The target is an abasic site processing protein from Colwelliaceae. Its site is built mostly from loops, which present aromatic and aliphatic side chains alongside several basic ones.

Target sequence: MCGRINVIDDPLCQLVSDVLGINFATESNPDLCPSQKVATIIQPGQFQQLNADWGLNTHWQSSLLINARAEQVASKPTFKDAFVHSRCLVPCSGWYEWKSVTTDNKAQKQKYLFSHSDNEPFYMAGILFNPESPQLVTLTTQARDHCNDYHHRMPVLIPKEEISAWFDTPSHQLNELMHNATTTTIKVAKVA

Starting minibinder, 63 residues: VPEYLSEEQIKAIAAALGHPAGEPLTDEEIYFIADYVDHAADEAGKDPADVTYEDFKQFLRDQ

The binder lays its second helix across the site, from target Trp60 past Leu65 to Arg69. All structures and outcomes here come from computation, with nothing measured experimentally. Each design edits the parent sequence, meaning the best one so far.

The first design is D38L+E43H, both in helix 2. Binder Asp38 forms a salt bridge with target Lys76, while Glu43 only grazes target Met1 and His151. The result is a far poorer predicted binder, with no reliable placement on the target. Losing the salt bridge may contribute, but the two edits cannot be separated.

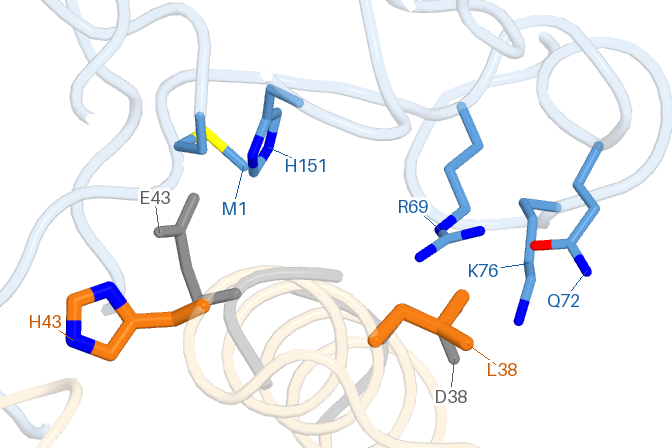
D38L+E43H with old side chains in gray, new ones in orange, and target Met1, Arg69, Gln72, Lys76 and His151 in blue. Dashes in these pictures mark polar contacts in a single prediction; the text goes by what most predictions agree on, which may be fewer bonds.

D42N changes binder Asp42 in helix 2, which pairs with target Arg69 and rests against Arg153. This design is predicted to bind far worse, and its bound arrangement is uncertain. Asparagine is nearly the same size as aspartate, so the negative charge is probably what matters.

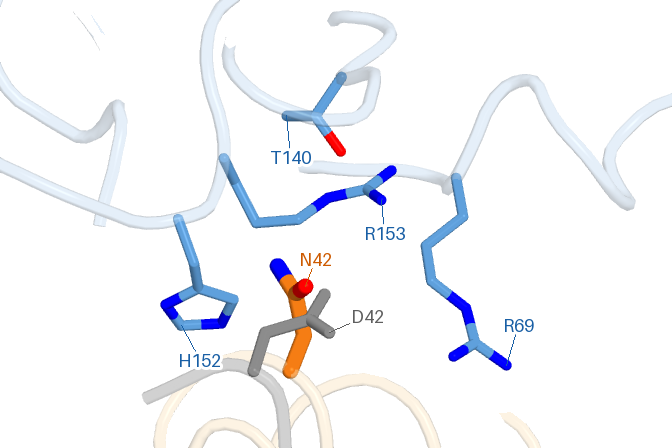
D42N beside target Arg69, His152 and Arg153.

E29Y replaces a glutamate early in helix 2 that lies against target Trp60 and hydrogen-bonds to it. Predicted binding is about the same, and the edit is not kept. Tyr29 meets Trp60 without the hydrogen bond, perhaps trading a polar interaction for comparable ring contact.

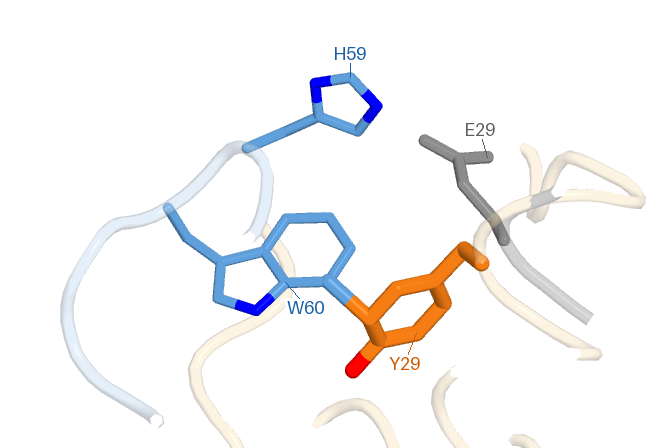
E29Y near target His59 and Trp60.

A44L alters a helix 2 alanine that has no lasting contact with the target. The design is a better predicted binder and becomes the parent sequence. Leu44 makes no lasting contact either, so the contacts do not explain the gain. It may improve the binder's own packing.

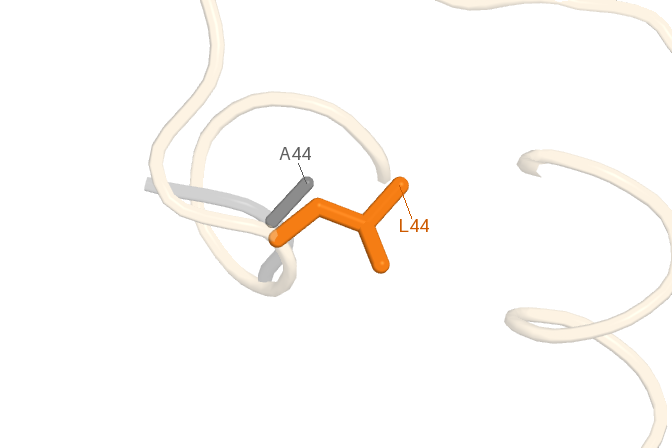
A44L, with no target residue near enough to show.

Y31D+H39L changes two helix 2 residues: Tyr31, against target Pro77, and His39, against target Ile66. The pair is predicted to bind better, and both edits join A44L in the parent sequence. Asp31 still touches Pro77, while Leu39 reaches target Met1, Leu65 and Asn67. Binder Glu43 gains a hydrogen bond to the Met1 backbone, and Phe59 in binder helix 3 also settles against Met1. Leucine plausibly suits this largely nonpolar patch, though neither edit is tested alone.

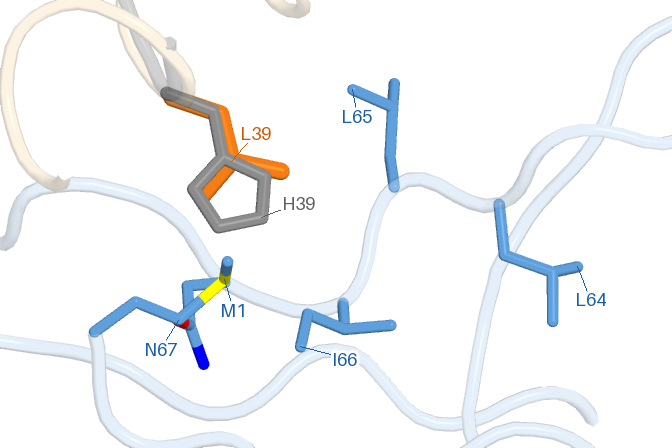
H39L among target Met1, Leu65, Ile66 and Asn67.

D31Q puts a longer, neutral side chain in place of the aspartate on target Pro77. Predicted binding worsens. Gln31 keeps the proline contact, but binder Leu39 loses target Met1. Aspartate's charge or shortness may help seat the helix.

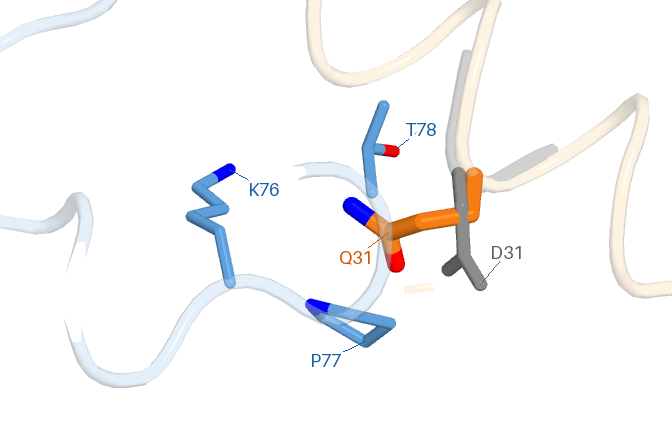
D31Q next to target Lys76, Pro77 and Thr78.

D42K reverses the charge of binder Asp42, which in this parent sequence pairs with target Arg69, touches Arg153 and hydrogen-bonds through its own backbone to His152. The design is a much poorer predicted binder, and no dependable complex emerges. The two arginines probably repel the lysine.

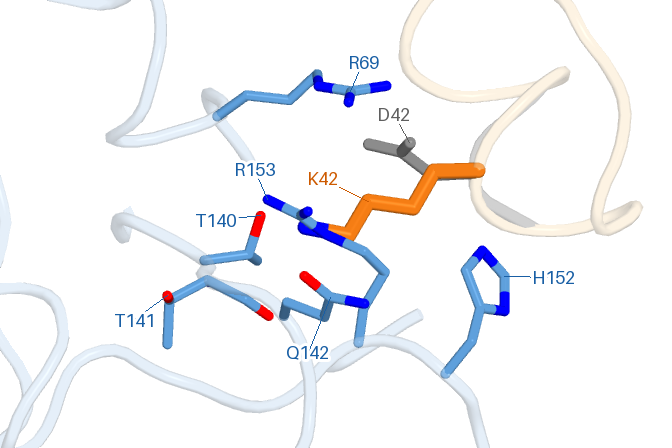
D42K overlaid on the parent sequence's pose, near target Arg69, His152 and Arg153.

D35L+D38E edits both helix 2 aspartates that form salt bridges with target Lys76. Asp35 also hydrogen-bonds to target Thr78 and touches Leu65 and Phe79. This combination is predicted to bind worse. Leu35 keeps the same neighbors without the polar bonds, Glu38 retains its salt bridge, and binder Tyr4 loses a hydrogen bond to Lys76. The missing polar bonds are a likely cause, although the longer Glu38 could contribute.

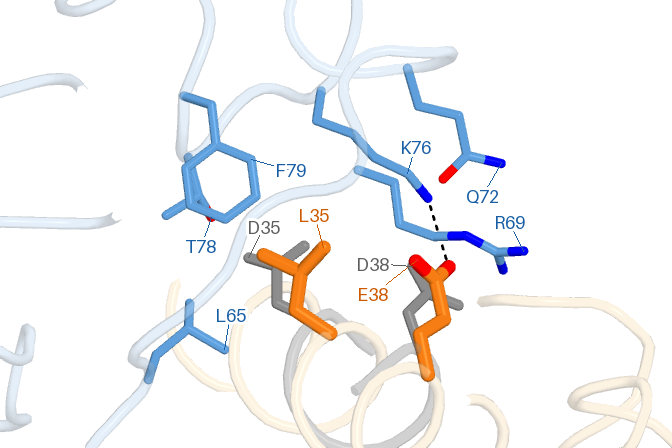
D35L+D38E with target Leu65, Arg69, Lys76, Thr78 and Phe79.

D42W places a large aromatic ring where binder Asp42 meets target Arg69 and Arg153. A far poorer predicted binder results. Trp42 lies against both arginines, but the salt bridge and the backbone hydrogen bond to target His152 are gone. With asparagine and lysine faring similarly, this suggests that contact alone cannot replace the negative charge.

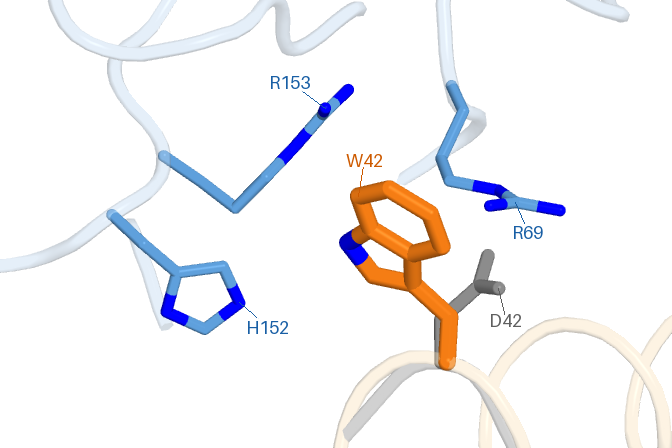
D42W with the parent binder overlaid on the new pose, beside target Arg69, His152 and Arg153.

A14P+D35E changes Ala14 in helix 1, which brushes target Trp60, and Asp35, the partner of target Lys76 and Thr78. The design is predicted to bind much worse. Pro14 remains at the edge of Trp60, Glu35 keeps the salt bridge but lacks the Thr78 hydrogen bond, and binder Leu39 loses target Met1. Proline may distort helix 1, and glutamate may be too long for the original geometry; either could be responsible.

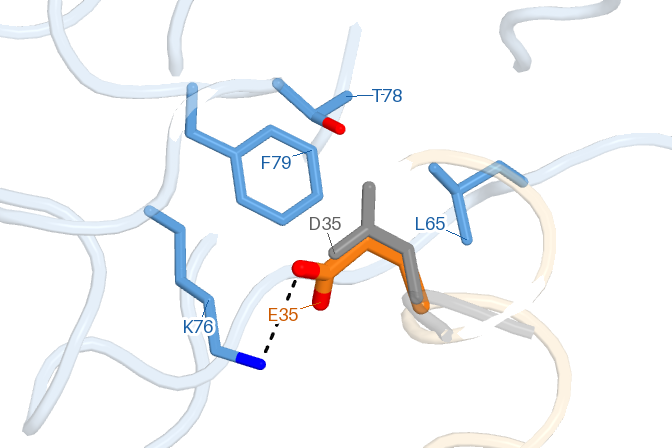
D35E among target Leu65, Lys76, Thr78 and Phe79.

F32M+D35Y replaces Phe32 in helix 2, which touches target Leu56, Asn57, Thr58, Leu65 and Thr78, along with the aspartate bonded to target Lys76 and Thr78. Predicted binding is far worse. Met32 reaches only target Thr58 and Trp60. Tyr35 hydrogen-bonds to the backbone of target Asn67 and Ala68 instead of engaging Lys76 and Thr78. The new bonds apparently cannot offset the combined loss of ring packing and charge pairing.

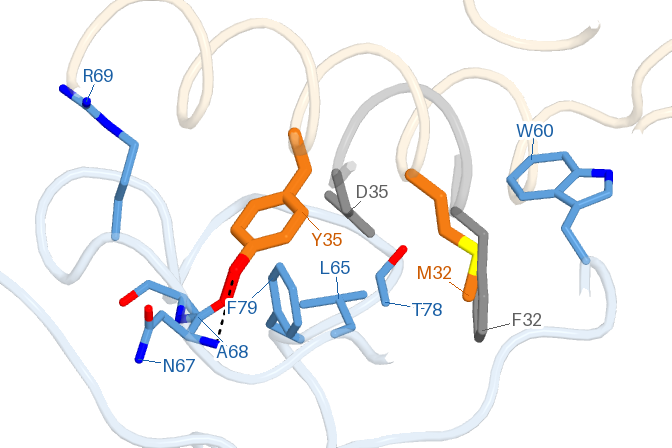
F32M+D35Y with target Trp60, Leu65, Asn67, Ala68 and Thr78.

E29I+L39I introduces isoleucine at binder Glu29, hydrogen-bonded to target Trp60, and at Leu39, which spans target Met1, Leu65 and Asn67. This is a poorer predicted binder. Ile29 touches Trp60 without a hydrogen bond, and Ile39 retains only Asn67. Since E29Y loses the same bond with little effect, reduced packing at position 39 is the likelier cause, though it is not isolated.

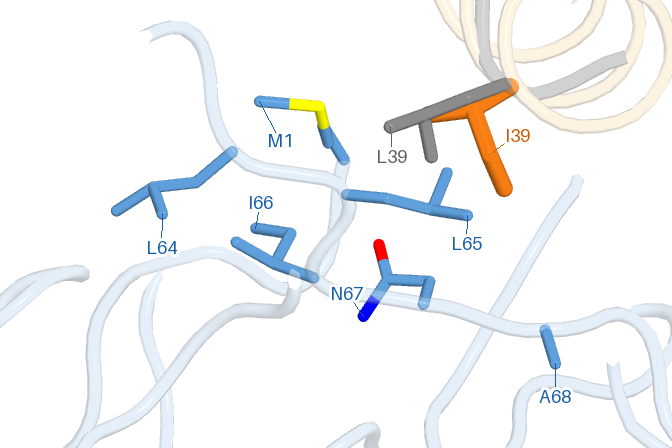
L39I near target Met1, Leu65, Ile66 and Asn67.

D38Y+G45S changes binder Asp38, paired with target Lys76, and Gly45, a loop residue that skims target His152. The pair is predicted to bind worse. Tyr38 hydrogen-bonds to target Arg69 and touches Gln72 and Lys76, while Ser45 has no persistent contact. Both salt bridges to Lys76 disappear, including the one from unedited binder Asp35. As with D38L+E43H, lost charge is a plausible reason, confounded by a second edit.

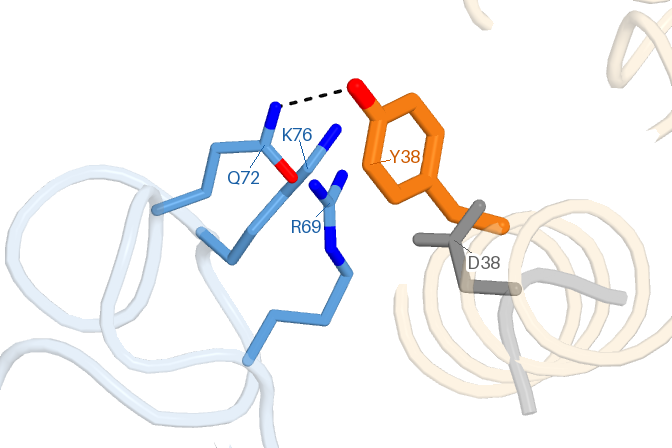
D38Y beside target Arg69, Gln72 and Lys76.

Y36F removes the hydroxyl from Tyr36 in helix 2. This tyrosine lies along target Ser63, Leu64 and Leu65, hydrogen-bonding to their backbone and to Gln61. The design is a far better predicted binder and becomes the parent sequence. Phe36 keeps the contacts with Ser63, Leu64 and Leu65 without any of those bonds. Elsewhere, binder Asp38 adds a salt bridge to target Arg69 and binder Gln63 bonds to the target Leu64 backbone, while binder Glu29 loses its hydrogen bond to Trp60. Burying a hydroxyl means stripping away its water, and the bonds it made may not have repaid that cost. The plain ring may also let the helix sit better.

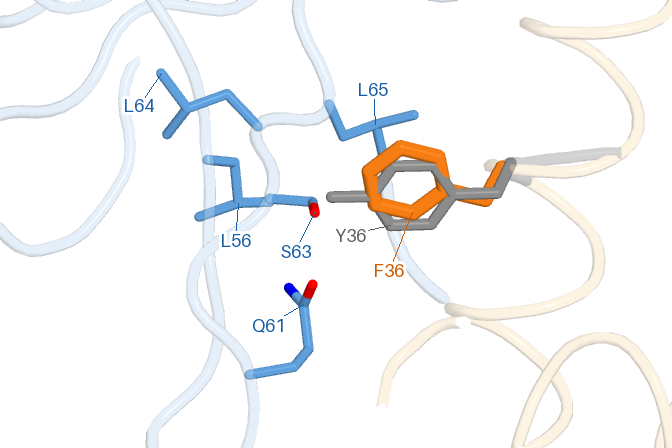
Y36F with target Leu56, Gln61, Ser63, Leu64 and Leu65.

L39Y enlarges binder Leu39, now in contact with target Met1, Leu65, Ile66 and Asn67. The edit gives a poorer predicted binder. Tyr39 keeps all but Met1; binder Asp35 loses target Leu65, and Tyr4 loses its hydrogen bond to target Lys76. The bulkier ring probably shifts the binder, and added contacts around target Trp60 do not seem to compensate.

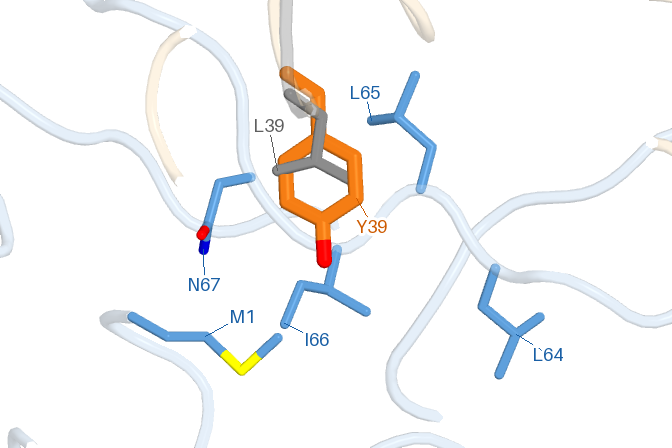
L39Y among target Met1, Leu65, Ile66 and Asn67.

I33V trims one carbon from a helix 2 isoleucine that touches target Trp60. Predicted binding is essentially unchanged, so the parent sequence stays. Val33 has no consistent target contact, suggesting that this particular contact with Trp60 contributes little.

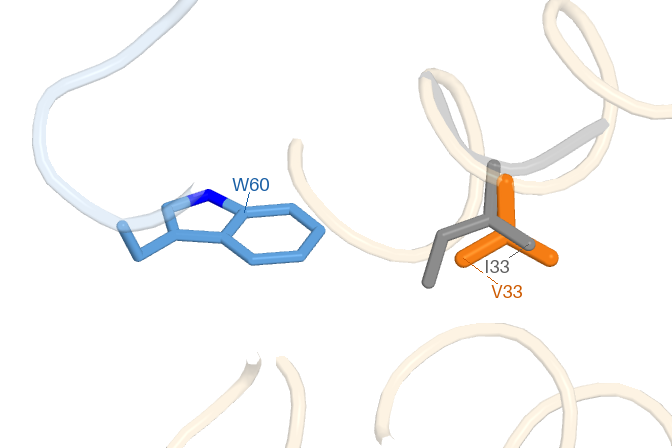
I33V near target Trp60.

The best design overall is Y31D+Y36F+H39L+A44L. It is predicted to bind far better than the starting sequence, with a confidently modelled interface.

Final sequence: VPEYLSEEQIKAIAAALGHPAGEPLTDEEIDFIADFVDLAADELGKDPADVTYEDFKQFLRDQ

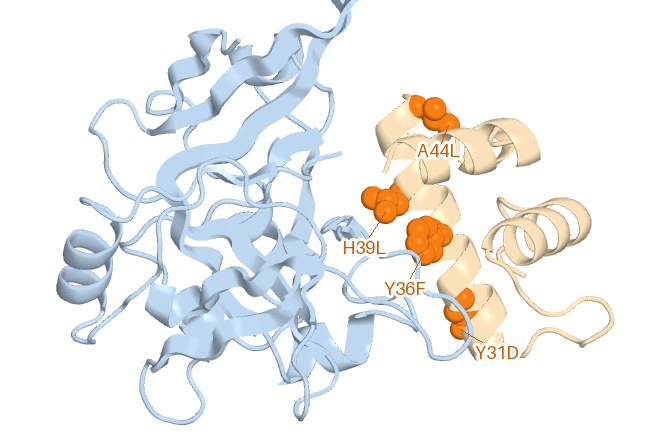
The final complex, with the target pale blue, the binder pale orange and side chains that differ from the start as orange spheres.

The predictions favor a binder whose second helix offers acids to the target's basic residues and nonpolar side chains to the neighboring loop. Binder Asp42, facing target Arg69, is the clearest requirement: amide, basic and aromatic replacements are all predicted to bind far worse. Aspartate also appears preferred at binder position 35, for target Lys76 and Thr78, and a negative charge at 38, for Lys76 and Arg69, although that evidence comes from paired edits.

Around target Leu65, the favored binder residues are Phe36, which clearly outperforms tyrosine, Leu39, which also reaches target Met1, and probably Phe32. Aspartate is preferred over glutamine at position 31, and leucine over alanine at 44. Positions 29 and 33, beside target Trp60, tolerate the single edits tried. The predictions argue against removing the acids at 35, 38 and 42, against tyrosine at 36 or 39 and, less certainly, against isoleucine at 39 or proline within helix 1.